User: A binder for this Fido domain-containing protein from Paraburkholderia has to cover greasy helical surfaces while accommodating the charged side chains around them. Which residues suit that job?

The target sequence: MLRGISDKDAGRYRQGNVLIGGASTIAPDAVHLPQEMHALIEWYERSGDMHPVERAAEPHTRFVKILPFIDGNGRTGRLLLNFELMKSGYPPAVIRTQDRQTYYRVLDEARVTGLYDGISMLVAQAVQRTLALYLGLITGGLGGAARP

The starting minibinder: SDFELLIQAAIAFDSGKRRDSEEVDEEFAAAMDSFEDTPYKDLFRLLFDEFLSSDDDDFDYEDLPEAYFSAYPDNRELLEERRRRIEEYLRRRQ

In silico complex, binder last:
Amino acid sequence: MLRGISDKDAGRYRQGNVLIGGASTIAPDAVHLPQEMHALIEWYERSGDMHPVERAAEPHTRFVKILPFIDGNGRTGRLLLNFELMKSGYPPAVIRTQDRQTYYRVLDEARVTGLYDGISMLVAQAVQRTLALYLGLITGGLGGAARP
Amino acid sequence: SDFELLIQAAIAFDSGKRRDSEEVDEEFAAAMDSFEDTPYKDLFRLLFDEFLSSDDDDFDYEDLPEAYFSAYPDNRELLEERRRRIEEYLRRRQ
Repeated sequence: MLRGISDKDAGRYRQGNVLIGGASTIAPDAVHLPQEMHALIEWYERSGDMHPVERAAEPHTRFVKILPFIDGNGRTGRLLLNFELMKSGYPPAVIRTQDRQTYYRVLDEARVTGLYDGISMLVAQAVQRTLALYLGLITGGLGGAARP
Repeated sequence: SDFELLIQAAIAFDSGKRRDSEEVDEEFAAAMDSFEDTPYKDLFRLLFDEFLSSDDDDFDYEDLPEAYFSAYPDNRELLEERRRRIEEYLRRRQ
């Protein structure tokens, strides 16, 4: 199967450097982006059985470590995260504004240590919150209370 | 893979912010068509509608949970099983 990031797609990445959100860590130099994105796809395709939370958290984290775009990295990362969760029958996770500092901290821990425990826990907690909300709506009918 | 297809769809959309909008429309349509033969086309559409409407720094993007609820309104037994699994996962990682 010759599916992958092509030379055509390579010209669509950022050509300058970006900072990883709120952190002192610098994402890969733009010249390396095609290699990094190709490696991400290959890693994903050879990844084996994982807990669904980890299958959502790790690809997300590896993607945001690369930051291949000038803009849209955050929402692309969230797209990847929730696609994995929902394929496994979980509702989507929302990382709240109040979770932002923890989120950046656990992302940095994963980048530095190669251990994804922190981001996996944050994702599991976010999924738990959505599960509680959704089950509450099904059983109790929160009628209008959740609207702005 | 579905992962690769998601990345290609995001590339097509992000490229349009830097290129001609007509070319983006064609590439985006091709990306959407790539999901037509997968078991995840409805899931992809739901998530990509959220992607198109969200901001990059949106930490409280609430439209996706609401859209999910609207699309799959009666999965109580499944969601209760998933809640038990998440609780077990969290318990083991104390």

Expert: Every structure and outcome here comes from computation, and none from measurement. Each round is compared with the parent, the best design so far. Residues belong to the binder unless marked as the target's.

User: What does Tyr68→Met + Ile86→Leu do?

Expert: Predicted affinity is about the same, so the parent stays. Met68 keeps tyrosine's contact with target Pro92 but loses target Tyr134. Leu86 still meets target Val127 and Gln128, trading target Tyr90 and Leu131 for Ala124. Both replacements are hydrophobic, which may preserve enough burial.

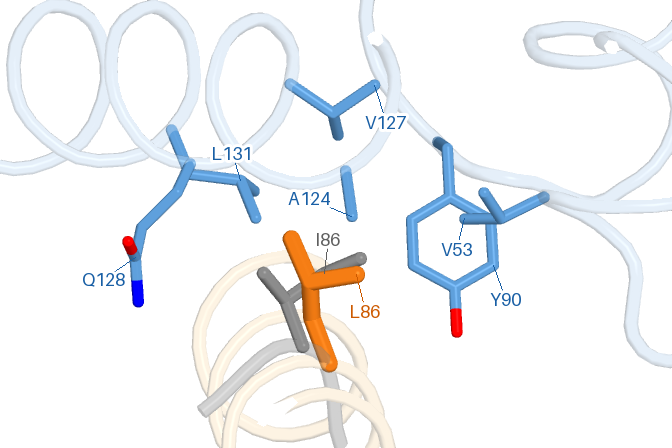
Ile86→Leu, with the old side chain gray, the new one orange, and target residues including Val127 and Gln128 blue. Here and below, any dashes link polar atoms that lie close in one sampled model; a bond that most other predictions lack is treated as absent in the text.

User: And Tyr61→Glu + Glu87→Ser?

Expert: Predicted affinity increases, and this becomes the parent. Before and after, position 61 only grazes target Val94, and position 87 target Gln128, so their contacts don't explain the gain. Elsewhere, Pro65 reaches target Tyr134, and Tyr68 gains a hydrogen bond to the backbone of target Gly89.

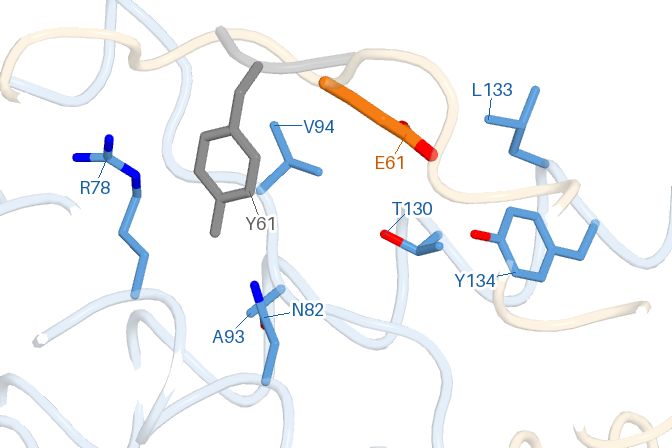
Tyr61→Glu with target Arg78, Val94 and Tyr134.

User: What about Glu4→Ser + Leu52→Met?

Expert: The pair is predicted to be harmless but isn't kept. Ser4 removes a negative charge near target Glu45, and Met52 settles against target Arg75 and Leu79. Losing the salt bridge from Lys17 to target Asp71 may offset those gains.

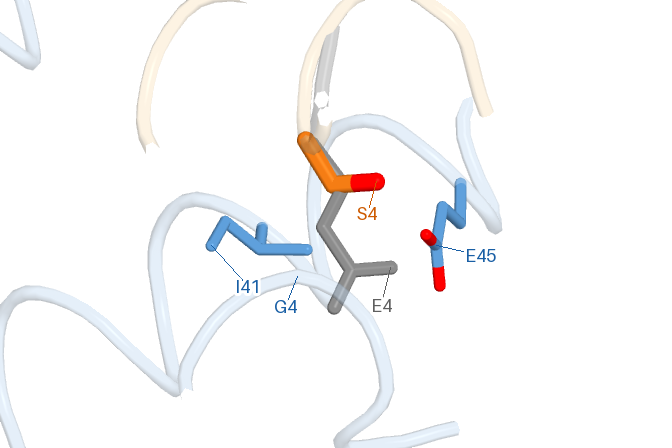
Glu4→Ser beside target Ile41 and Glu45.

User: How does Lys17→Arg + Phe59→His fare?

Expert: Predicted affinity holds level, and the parent stands. Arg17, still positive, preserves the salt bridge to target Asp71. His59 gives up phenylalanine's contacts with target Ile95, Arg96, Arg100 and Tyr103, suggesting that this loop contact is dispensable.

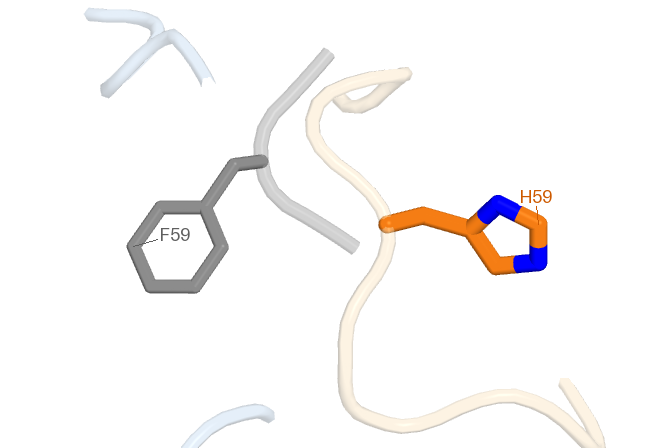
Phe59→His, with the old binder laid onto the new pose.

User: What happens with Asp2→Arg + Leu78→Gly?

Expert: This is a poorer predicted binder and is dropped. Arg2 loses aspartate's salt bridge to target Lys87 and its contact with target Phe83. Gly78 loses leucine's contact with target Gly89, and glycine may also loosen the helix. Either substitution could be responsible.

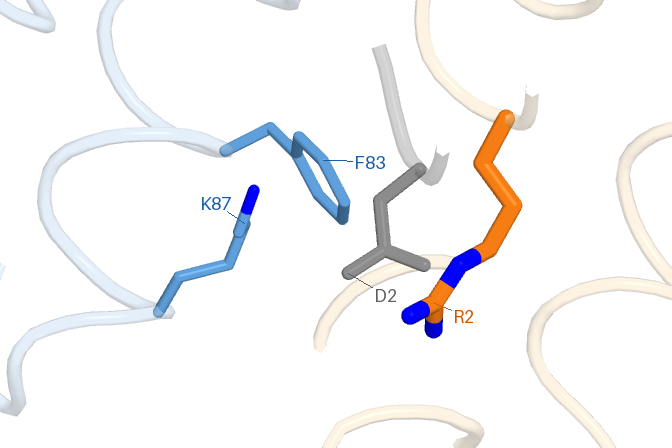
Asp2→Arg with target Phe83 and Lys87.

User: And Tyr89→Phe + Leu90→Ala?

Expert: Predicted affinity hardly moves, so neither is adopted. Phe89 stays against target His51 and Val53 but lacks the hydroxyl that bonded to target Glu54. Ala90 retains target Met121 while losing target Ala124, Gln125 and Gln128. This end of the helix appears tolerant of trimming.

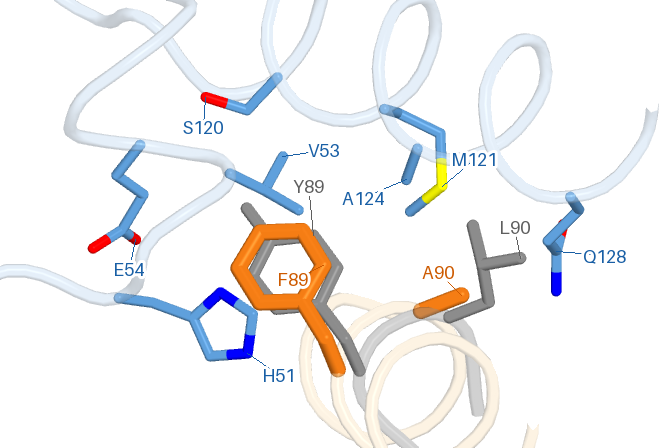
Tyr89→Phe + Leu90→Ala among target His51, Glu54 and Met121.

User: What of Asp56→Lys + Arg93→Lys?

Expert: They are predicted to be harmless, and the parent remains. Lys56 loses aspartate's hydrogen bonds to the target backbone at Gly72, Gly74 and Arg75, but also removes a like charge near target Asp71, perhaps compensating. Lys93 maintains arginine's salt bridges to target Glu54 and Asp117.

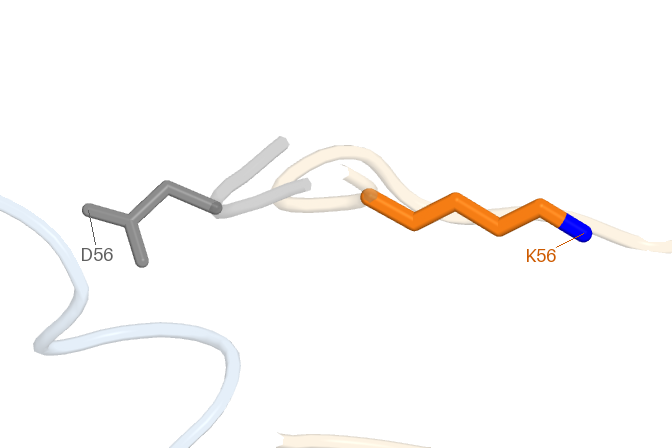
Asp56→Lys, with the old binder overlaid on the new pose.

User: How about Asn75→Arg + Glu80→Thr?

Expert: Predicted affinity is essentially unchanged, as is the parent. Old and new side chains alike merely brush the target, position 75 at target Ile138 and position 80 at target Leu135, so there is probably little to lose.

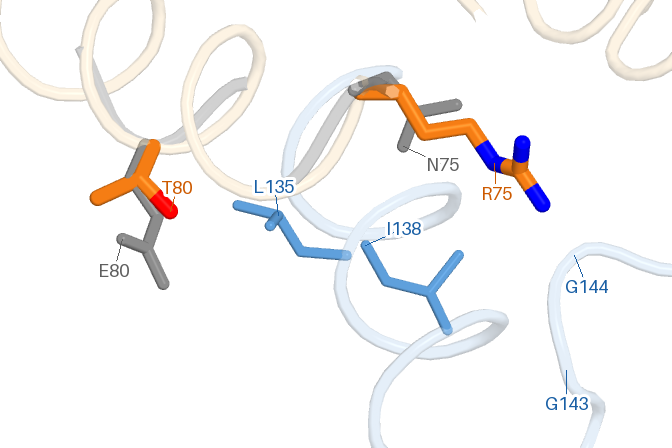
Asn75→Arg + Glu80→Thr near target Leu135 and Ile138.

User: What does Ile7→Glu + Leu47→Trp do?

Expert: It is predicted to destabilize the complex and is discarded. Ile7 nestles among target Met37, Ile41, Phe63 and Leu80, whereas Glu7 leaves them and hydrogen-bonds to target Tyr13. Trp47 exchanges leucine's contacts with target Asn82, Phe83 and Met86 for target Leu79. Charge at a greasy patch and excess bulk are both plausible causes.

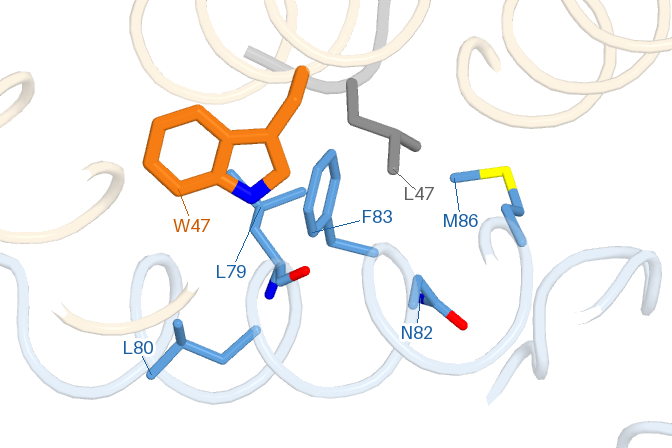
Leu47→Trp with target Leu79, Phe83 and Met86.

User: And Phe51→Trp + Ala67→Leu?

Expert: This is a comparable predicted binder, so the parent stays. Trp51 covers target Arg75, Thr76 and Leu79 as phenylalanine does, adding a hydrogen bond to that threonine without evident benefit. Position 67 scarcely reaches target Met86 either way.

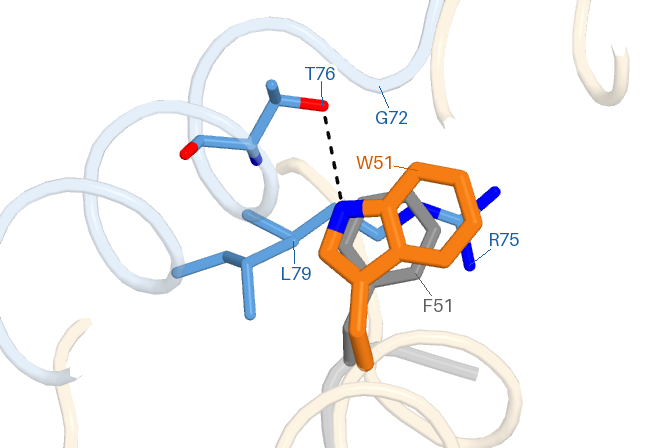
Phe51→Trp against target Arg75, Thr76 and Leu79.

User: What comes of Ser1→Tyr + Tyr68→Trp?

Expert: Predicted affinity decreases, and neither is kept. Tyr1 loses serine's hydrogen bond to target Glu45. Trp68 still lies against target Met86, Tyr90 and Pro91, but loses target Tyr134 and the bond to the backbone of target Gly89. Either original hydroxyl may matter.

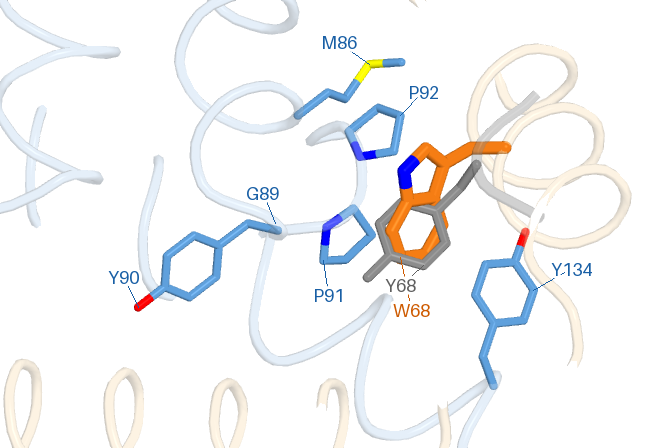
Tyr68→Trp among target Met86, Gly89, Pro91 and Tyr134.

User: And Phe59→Ile + Leu78→Gly?

Expert: The combination is predicted to be harmful and is set aside. Ile59 leaves the target patch around Ile95 and Tyr103, and Gly78 again loses target Gly89. Since His59 gave up the same patch without penalty, suspicion falls on the glycine.

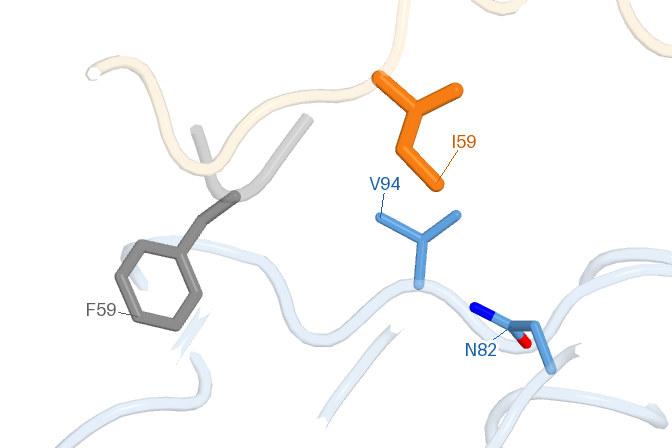
Phe59→Ile with target Asn82 and Val94, the old binder laid onto the new pose.

User: What about Arg18→Lys + Phe59→Ile?

Expert: Predicted affinity is similar to that of the parent, which stays. Lys18 loses arginine's hydrogen bond to the backbone of target Arg12, and Ile59 again leaves its patch. Its tolerance here strengthens the inference that Gly78 causes the previous round's decline.

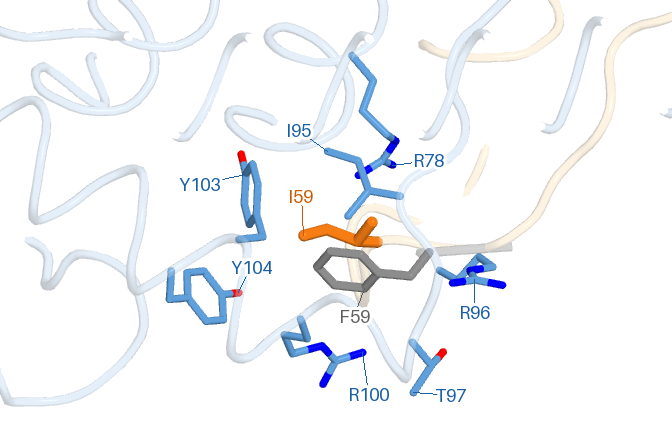
Phe59→Ile with target Arg78, Ile95 and Tyr103.

User: How does Leu43→Ile + Pro65→Gly fare?

Expert: It is a better predicted binder and becomes the parent. Ile43 holds on to target Phe83 and Met86 while releasing target Lys87. Where Pro65 rested against target Tyr134, Gly65 makes a backbone hydrogen bond to it. Glycine's flexibility or its free amide NH may allow this, though neither substitution is tested alone.

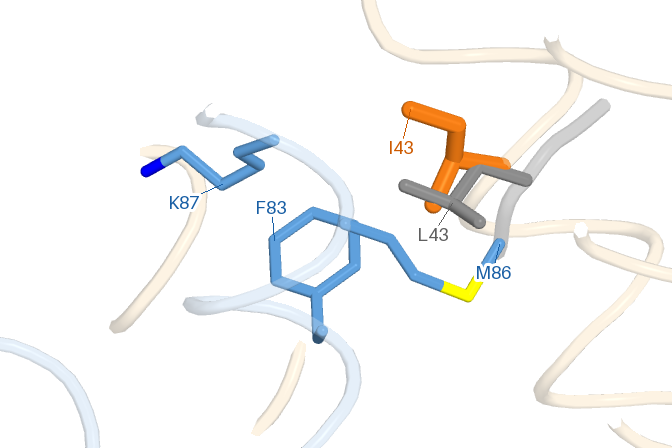
Leu43→Ile beside target Phe83, Met86 and Lys87.

User: And Glu27→Arg + Tyr68→Gln?

Expert: Predicted affinity is lower, so the parent stands. Arg27 swaps a salt bridge with target Arg12 for one with target Asp9, leaving two positive charges close together. Gln68 loses tyrosine's broad contact with target Met86 and Gly89 through Pro92, along with its hydrogen bond. The pose also shifts, making blame hard to assign.

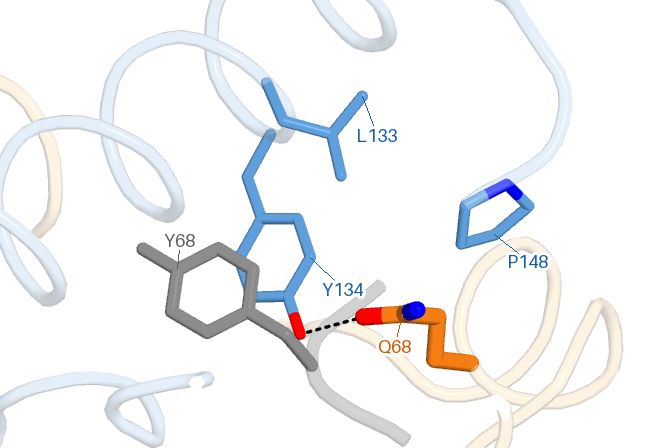
Tyr68→Gln with target Leu133 and Tyr134, the old binder overlaid on the new pose.

User: What does Gln8→Glu + Ala10→Leu do?

Expert: Predicted affinity stays level, and the pair isn't carried forward. Glu8 forms a salt bridge to target Arg12 where glutamine had no lasting contact. Leu10 reaches target Thr76, Leu79 and Leu80, while neighboring Phe3 and Leu6 lose contacts with those leucines, so burial may simply be redistributed.

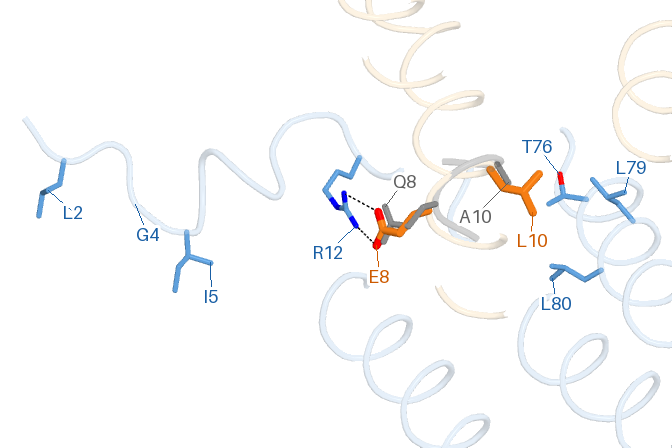
Gln8→Glu + Ala10→Leu with target Arg12, Thr76, Leu79 and Leu80.

User: Which design is best overall, and what does this target want?

Expert: The best predicted binder carries Tyr61→Glu + Glu87→Ser and Leu43→Ile + Pro65→Gly: SDFELLIQAAIAFDSGKRRDSEEVDEEFAAAMDSFEDTPYKDIFRLLFDEFLSSDDDDFDEEDLGEAYFSAYPDNRELLEERRRRISEYLRRRQ

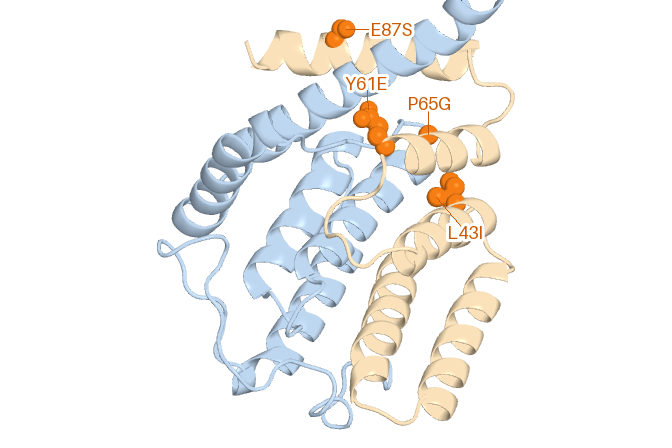
The final complex, target pale blue and binder pale orange, with side chains that differ from the start as orange spheres.

The predictions favor hydrophobic side chains along the target's helices: Phe3 and Ile7 near target Ile41 and Leu80, Ile43 and Leu47 on target Phe83 and Met86, an aromatic at 51 over target Leu79, and Leu79 and Ile86 along target Leu131. They also favor tyrosine at 68, offering both a ring and a hydrogen bond, although methionine is tolerated in the starting design, before that bond forms.

Around this core, the favored design pairs Ser1 with target Glu45, Asp2 with target Lys87, Glu27 with target Arg12, and the Gly65 backbone with target Tyr134. Either lysine or arginine serves at 17 and 93.

The predictions argue against glycine at 78 and, more tentatively because substitutions come in pairs, against charge at 7, large aromatics at 1 or 47, tryptophan or glutamine at 68, and charge reversal at 2 or 27.